This site on a beta-lactamase-like protein from Monoglobus poses a problem of mixed chemistry. It is built mostly from loops, with hydrophobic side chains and exposed backbone lying close to charges of both signs, so a binder has to cover greasy surface without stranding the polar groups beside it. The binder here is a nanobody. All the structures and binding effects that follow come from computation rather than experiment.

The target sequence is: MIIKRLILGPVATNCYIFLDEDSKEAAVIDPSADHESILNLIKENGYKLKKIFLTHGHYDHIGGLSGLLEAEPEAKVYAHEKSAEVLGEPRVNLSGELGRKEETFKADIALKDGDIIPFGKDEFKVIYTPGHTIDGICLVIDGKVFCGDTIFRFSVGRTDFPTGDMSQEVQSIKTKIMPFDDSVRLYPGHGEPTTVGDERRGNPYLR

The starting nanobody is: EVQLVESGGGLVQAGGSLRLSCVASGITLGDYTMAWYRQPPGNERDWVATIYGEHLPYADSVKGRFTVSRDNAKNTLYLQMNSLEPEDTATYYCWDFENRIWGQGTLVTVSS

Numbering runs sequentially along each chain and follows no antibody scheme. At the outset, binder T33, W95 and F97 gather around target V11, while binder W47 and T50 lie against target P10. Each chain has an R100: the target's pairs with binder E44 and D46, and the binder's with target E97. Every round mutates the incumbent, the best design so far.

Round 1 makes F97->W in CDR3, and predicted binding is essentially unchanged. The indole covers the same target residues as the phenyl ring, V11, L98 and F161. A backbone hydrogen bond to target R158 appears, while binder T33 slips off target V11. The bigger ring seems to offer no net advantage, and the starting design stays.

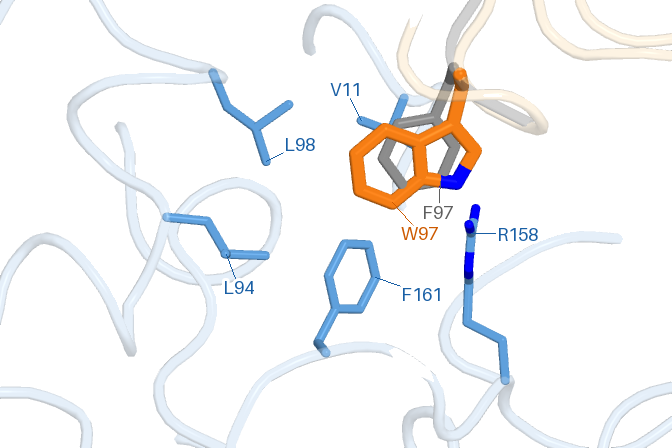
F97->W beside target V11, L98, R158 and F161, with the old side chain gray, the new one orange and target residues blue. Dashes in these pictures mark polar contacts in a single prediction; the text follows the consensus of the predictions, so the two can differ.

Round 2 pairs Y52->N with H55->N in CDR2 and gives a predicted gain. N52 still rests on target A12 but gives up the tyrosine's packing and hydrogen bond at target G191. N55 keeps target I7 and drops the hydrogen bond to target E192. The contacts only dwindle, so they do not explain the improvement. Both mutations are carried forward.

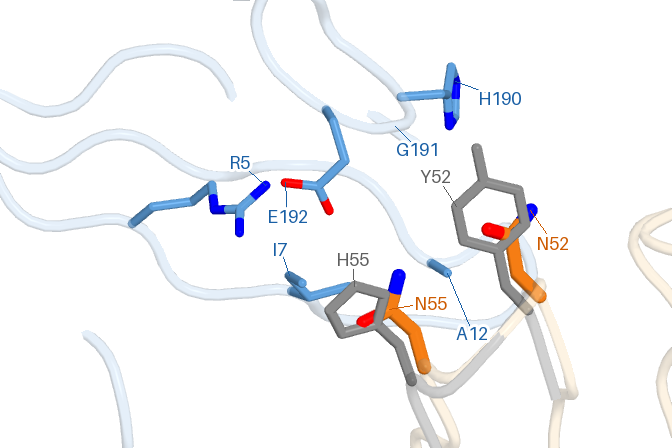
Y52->N and H55->N with target I7, A12, G191 and E192.

In round 3, A35->V in CDR1 and T50->E in CDR2 produce a large predicted loss. In the incumbent, A35 only grazes target P10, whereas T50 sits against that proline and hydrogen-bonds to its backbone. The variant has no reliable binding pose. A carboxylate would be a poor substitute for a hydroxyl facing a backbone carbonyl, though the valine may contribute too.

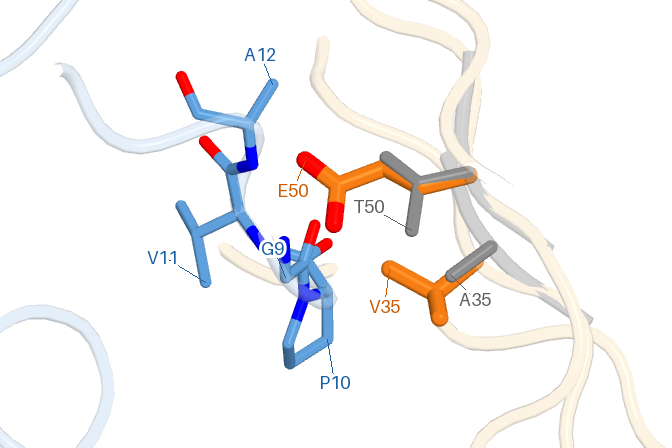
A35->V and T50->E laid onto the incumbent's pose, near target G9, P10, V11 and A12.

Round 4 combines T33->Q in CDR1 with F97->W, and the predicted loss is large. Q33 stays on target V11 and adds a hydrogen bond to the target's P10 backbone. W97 keeps its hydrophobic partners but loses the backbone bond that the incumbent's F97 makes to target R158. In the framework, binder Y37 and E44 lose their polar links to target L98 and R100. Round 1 casts suspicion on the glutamine, but the background has changed since then.

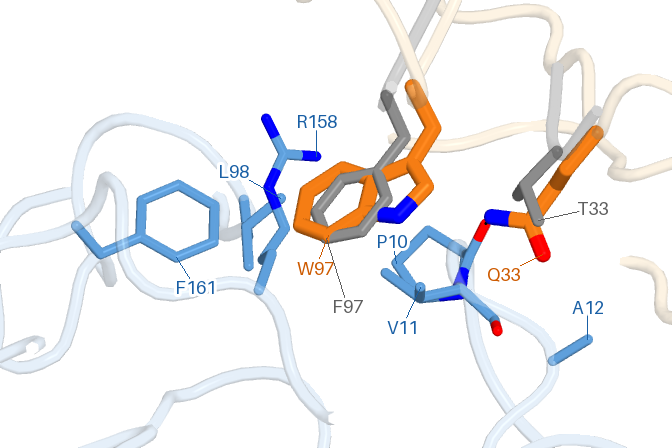
T33->Q and F97->W among target P10, V11, L98, R158 and F161.

N55->W in CDR2 and E98->W in CDR3 bring a large predicted loss in round 5. Binder N55 had leaned on target I7, and binder E98 had bonded through its backbone to target R158. The variant cannot be placed with confidence. The indoles may be too bulky, but their effects cannot be separated.

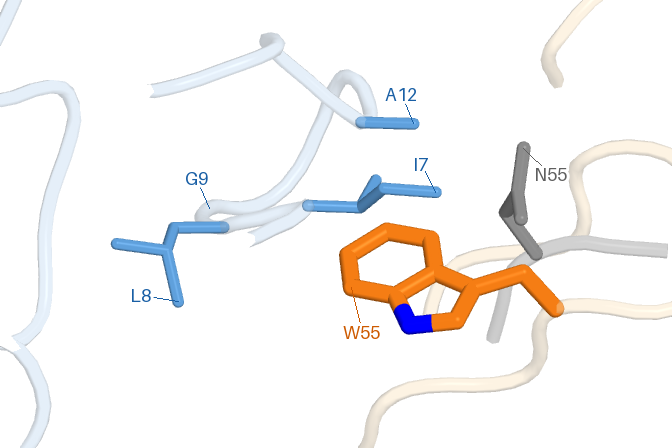
N55->W next to target I7, L8, G9 and A12.

Round 6 introduces N52->H and P57->V, both in CDR2, for a predicted gain. The proline had packed only against target A12, while valine also reaches I7 and L8 on the target's strand. H52 makes just glancing contact, binder N55 picks up a hydrogen bond to target E192, and binder Y37 loses its bond to target L98. Broader hydrophobic cover of the strand is a plausible cause, although neither mutation is tested alone. Both enter the incumbent.

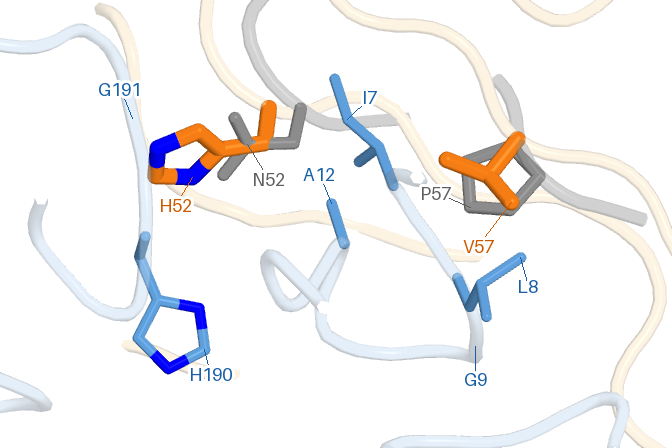
N52->H and P57->V with target I7, L8, A12, H190 and G191.

Round 7 changes CDR3 with F97->W and R100->T, at a large predicted loss. W97 preserves the phenylalanine's contacts. The binder's arginine, however, had formed a salt bridge with target E97 and lain along target R158 and F161, and threonine merely brushes R158. Binder E98 also loses its bond to that residue. The arginine's reach and charge probably matter, despite the like charge nearby.

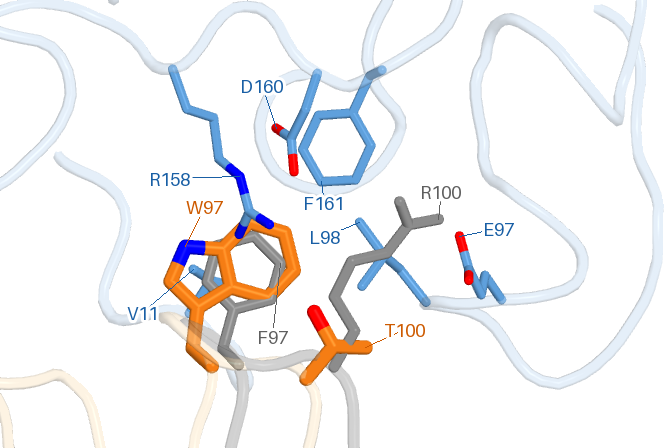
F97->W and R100->T facing target V11, E97, L98, R158 and F161.

With T50->H and R100->E, round 8 ends in a large predicted loss. No dependable pose emerges. Histidine puts a ring where threonine fitted against target P10, and glutamate puts a negative charge where arginine paired with target E97. Either could be enough to disrupt the interface.

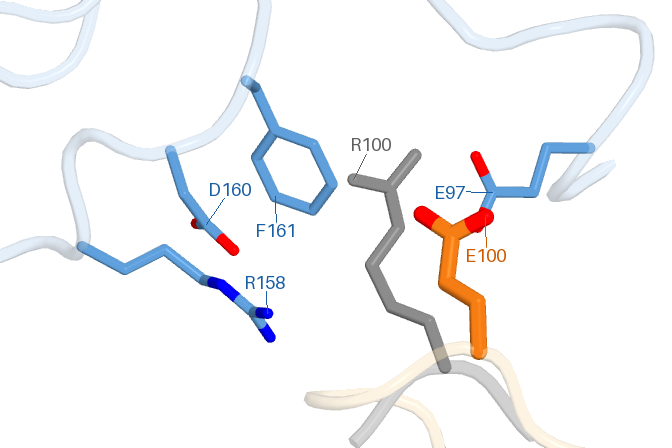
R100->E laid onto the incumbent's pose, beside target E97, R158, D160 and F161.

Round 9 tries H52->Y with R100->D, and a large predicted loss follows. The binding geometry becomes uncertain. Tyrosine at binder position 52 was accommodated in the starting design, so the likelier culprit is the aspartate, which is short and would repel target E97 and perhaps D160.

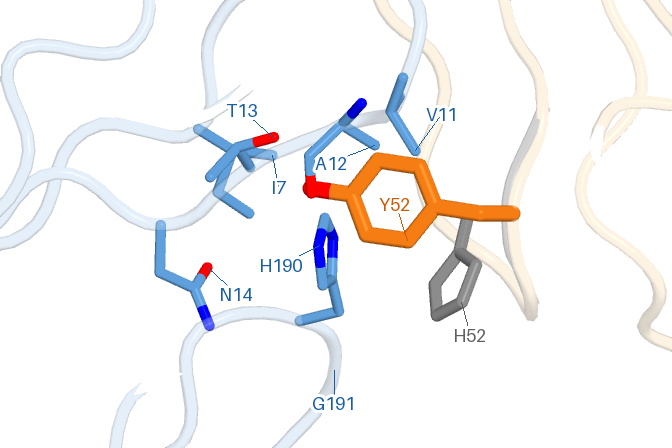
H52->Y laid onto the incumbent's pose, near target A12, H190 and G191.

The lone mutation T33->I in CDR1 yields a predicted gain in round 10. Both side chains contact target V11, but isoleucine keeps the branched shape while replacing the hydroxyl with hydrocarbon, which presumably suits a valine neighbour better. Binder H52 also settles against target H190. I33 is carried forward.

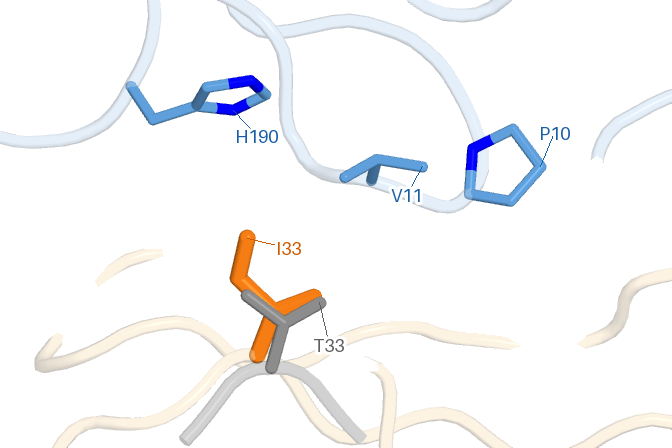
T33->I with target P10, V11 and H190.

Round 11, V57->I with E98->V, gives a predicted loss. I57 keeps target A12 but trades target L8 for I7, and V98 retains the backbone bond to target R158. Elsewhere, binder N55 loses its hydrogen bond to target E192, and binder E44 its salt bridge to target R100. A small shift in seating may be responsible, and either mutation could cause it.

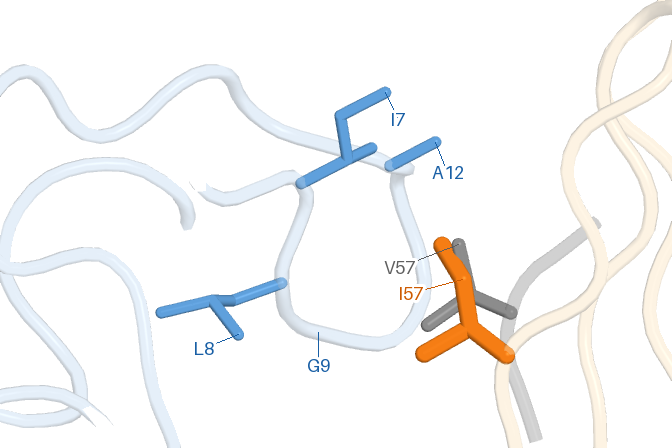
V57->I against target I7, L8, G9 and A12.

In round 12, H52->N and E98->Y result in a predicted loss. Histidine had packed against target H190, whereas asparagine only skims target A12 and G191. Y98 keeps the bond to target R158, as a main-chain interaction can, and binder D60 moves near the like charge of target E36. The missing histidine contact may matter, but the tyrosine cannot be cleared.

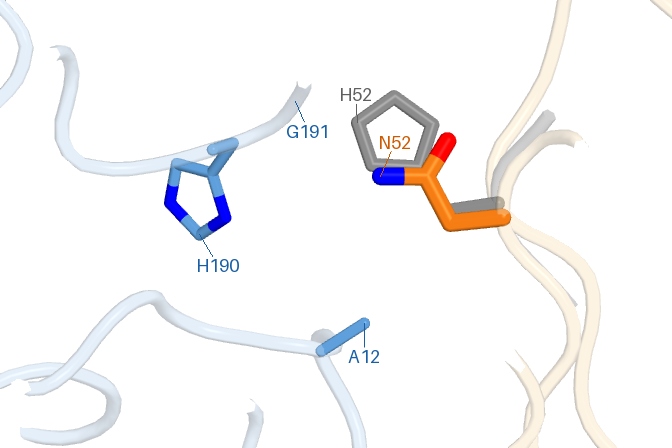
H52->N near target A12, H190 and G191.

Round 13 makes T50->F by itself, and the predicted loss is large. Phenylalanine cannot supply threonine's hydrogen bond to the backbone of target P10, and it needs much more room. The nanobody no longer finds a convincing pose, and here the effect belongs to position 50 alone.

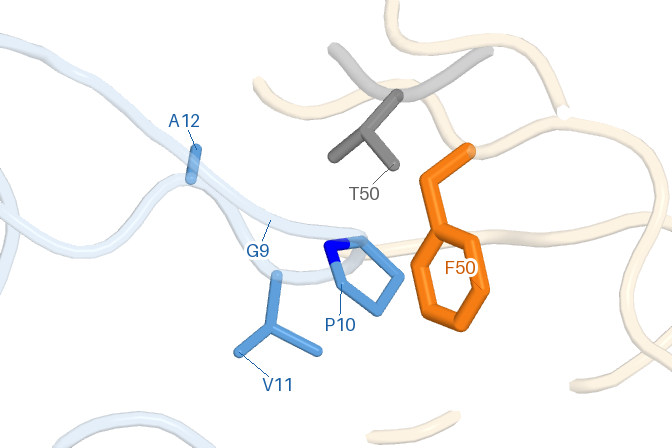
T50->F beside target G9, P10, V11 and A12.

T50->I together with H52->N leads to a large predicted loss in round 14. Binder contacts with target P10 and H190 are both at stake, and there is no trustworthy pose to inspect. Isoleucine is branched like threonine, which suggests that branching is not enough at position 50, although the asparagine confounds the comparison.

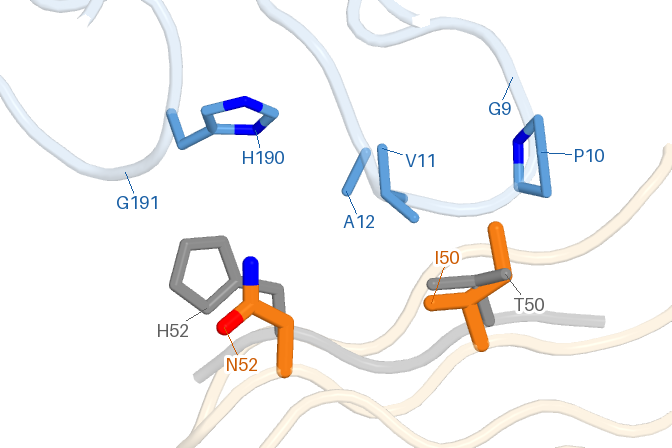
T50->I and H52->N with target P10, A12, H190 and G191.

Round 15 tests T50->M alone and also shows a large predicted loss. Methionine is flexible and might be expected to adapt to target P10, yet the complex is left poorly defined. The position seems to need threonine's small size, its hydroxyl, or both.

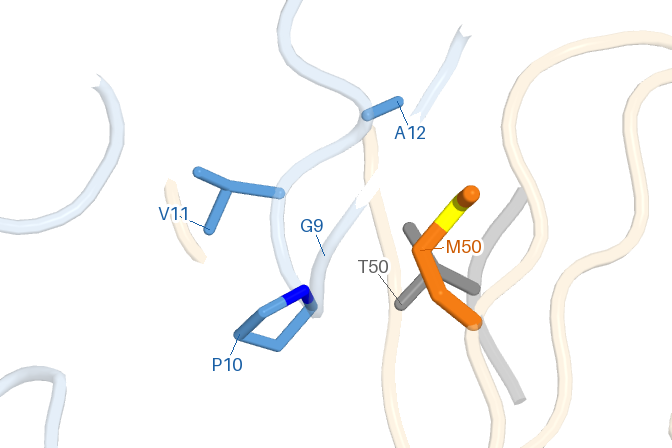
T50->M alongside target G9, P10, V11 and A12.

In round 16, W95->L in CDR3 causes a predicted loss. The tryptophan spans target V11 and L98, while leucine holds no stable contact with the target. Binder F97 gains target P10 but loses its bond to target R158, and the salt bridge from binder E44 goes too. Hydrophobicity without the indole's reach appears insufficient.

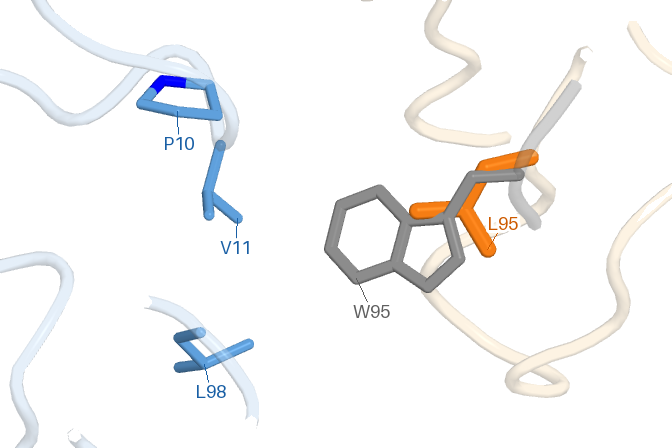
W95->L with target P10, V11 and L98.

Round 17 trims side chains with A35->G and V57->A, for a predicted loss. G35 gives up a faint contact with target P10. A57 only grazes target I7 and G9, where valine had packed against target L8 and A12. Binder N55 loses target E192, and binder W95 shifts from target V11 to P10. A salt bridge gained between binder K63 and target D34 apparently does not make up for the thinner packing.

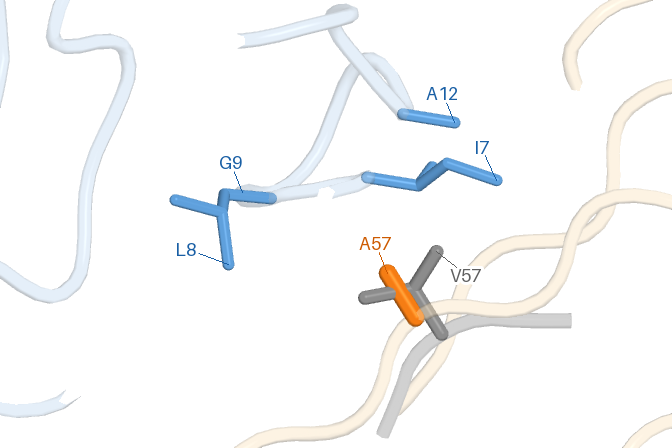
V57->A next to target I7, L8, G9 and A12.

Round 18 joins T50->F to N55->R and returns a large predicted loss. The incumbent's residues hydrogen-bond to target P10 and E192 respectively, and the variant has no credible pose. Since T50->F did the same alone, little can be concluded about the arginine.

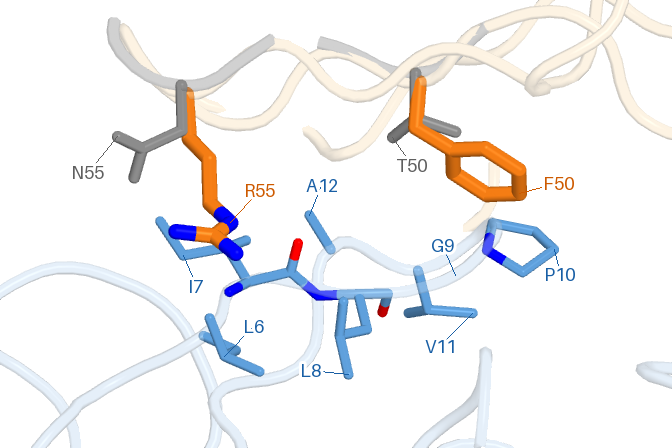
T50->F and N55->R laid onto the incumbent's pose, along target I7, L8, P10 and A12.

The best design overall is the one from round 10, a large predicted gain over the start with a confidently modelled interface. It carries T33->I, Y52->H, H55->N and P57->V.

Its sequence is: EVQLVESGGGLVQAGGSLRLSCVASGITLGDYIMAWYRQPPGNERDWVATIHGENLVYADSVKGRFTVSRDNAKNTLYLQMNSLEPEDTATYYCWDFENRIWGQGTLVTVSS

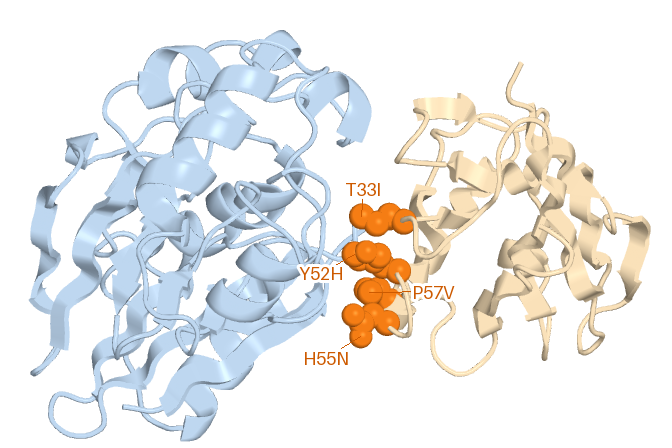
The whole final complex, with the target pale blue, the binder pale orange and side chains that differ from the start as orange spheres.

For this target, the predictions favor a binder that fits closely around the stretch from target I7 to A12. They favor threonine at binder position 50, hydrogen-bonded to the backbone of target P10, with binder W47 packed alongside. Around target V11 they favor hydrophobic residues: isoleucine at binder 33, and aromatics at 95 and 97 that reach across to target L98, with no advantage in enlarging F97. In CDR2 the preferred combination is histidine at 52 against target H190, asparagine at 55 bonded to target E192, and valine at 57 on target L8 and A12, though these were only changed in pairs.

At the charged margins, the favored design keeps binder R100 opposite target E97, binder E44 and D46 opposite target R100, and the CDR3 backbone bonded to target R158. The predictions argue most directly against larger side chains at binder 50 and against shrinking W95 to leucine. With less certainty, because the mutations came in pairs, they also disfavor a short or acidic residue at binder 100, glutamine at 33, hydrophobic replacements for binder E98, and either isoleucine or alanine in place of V57.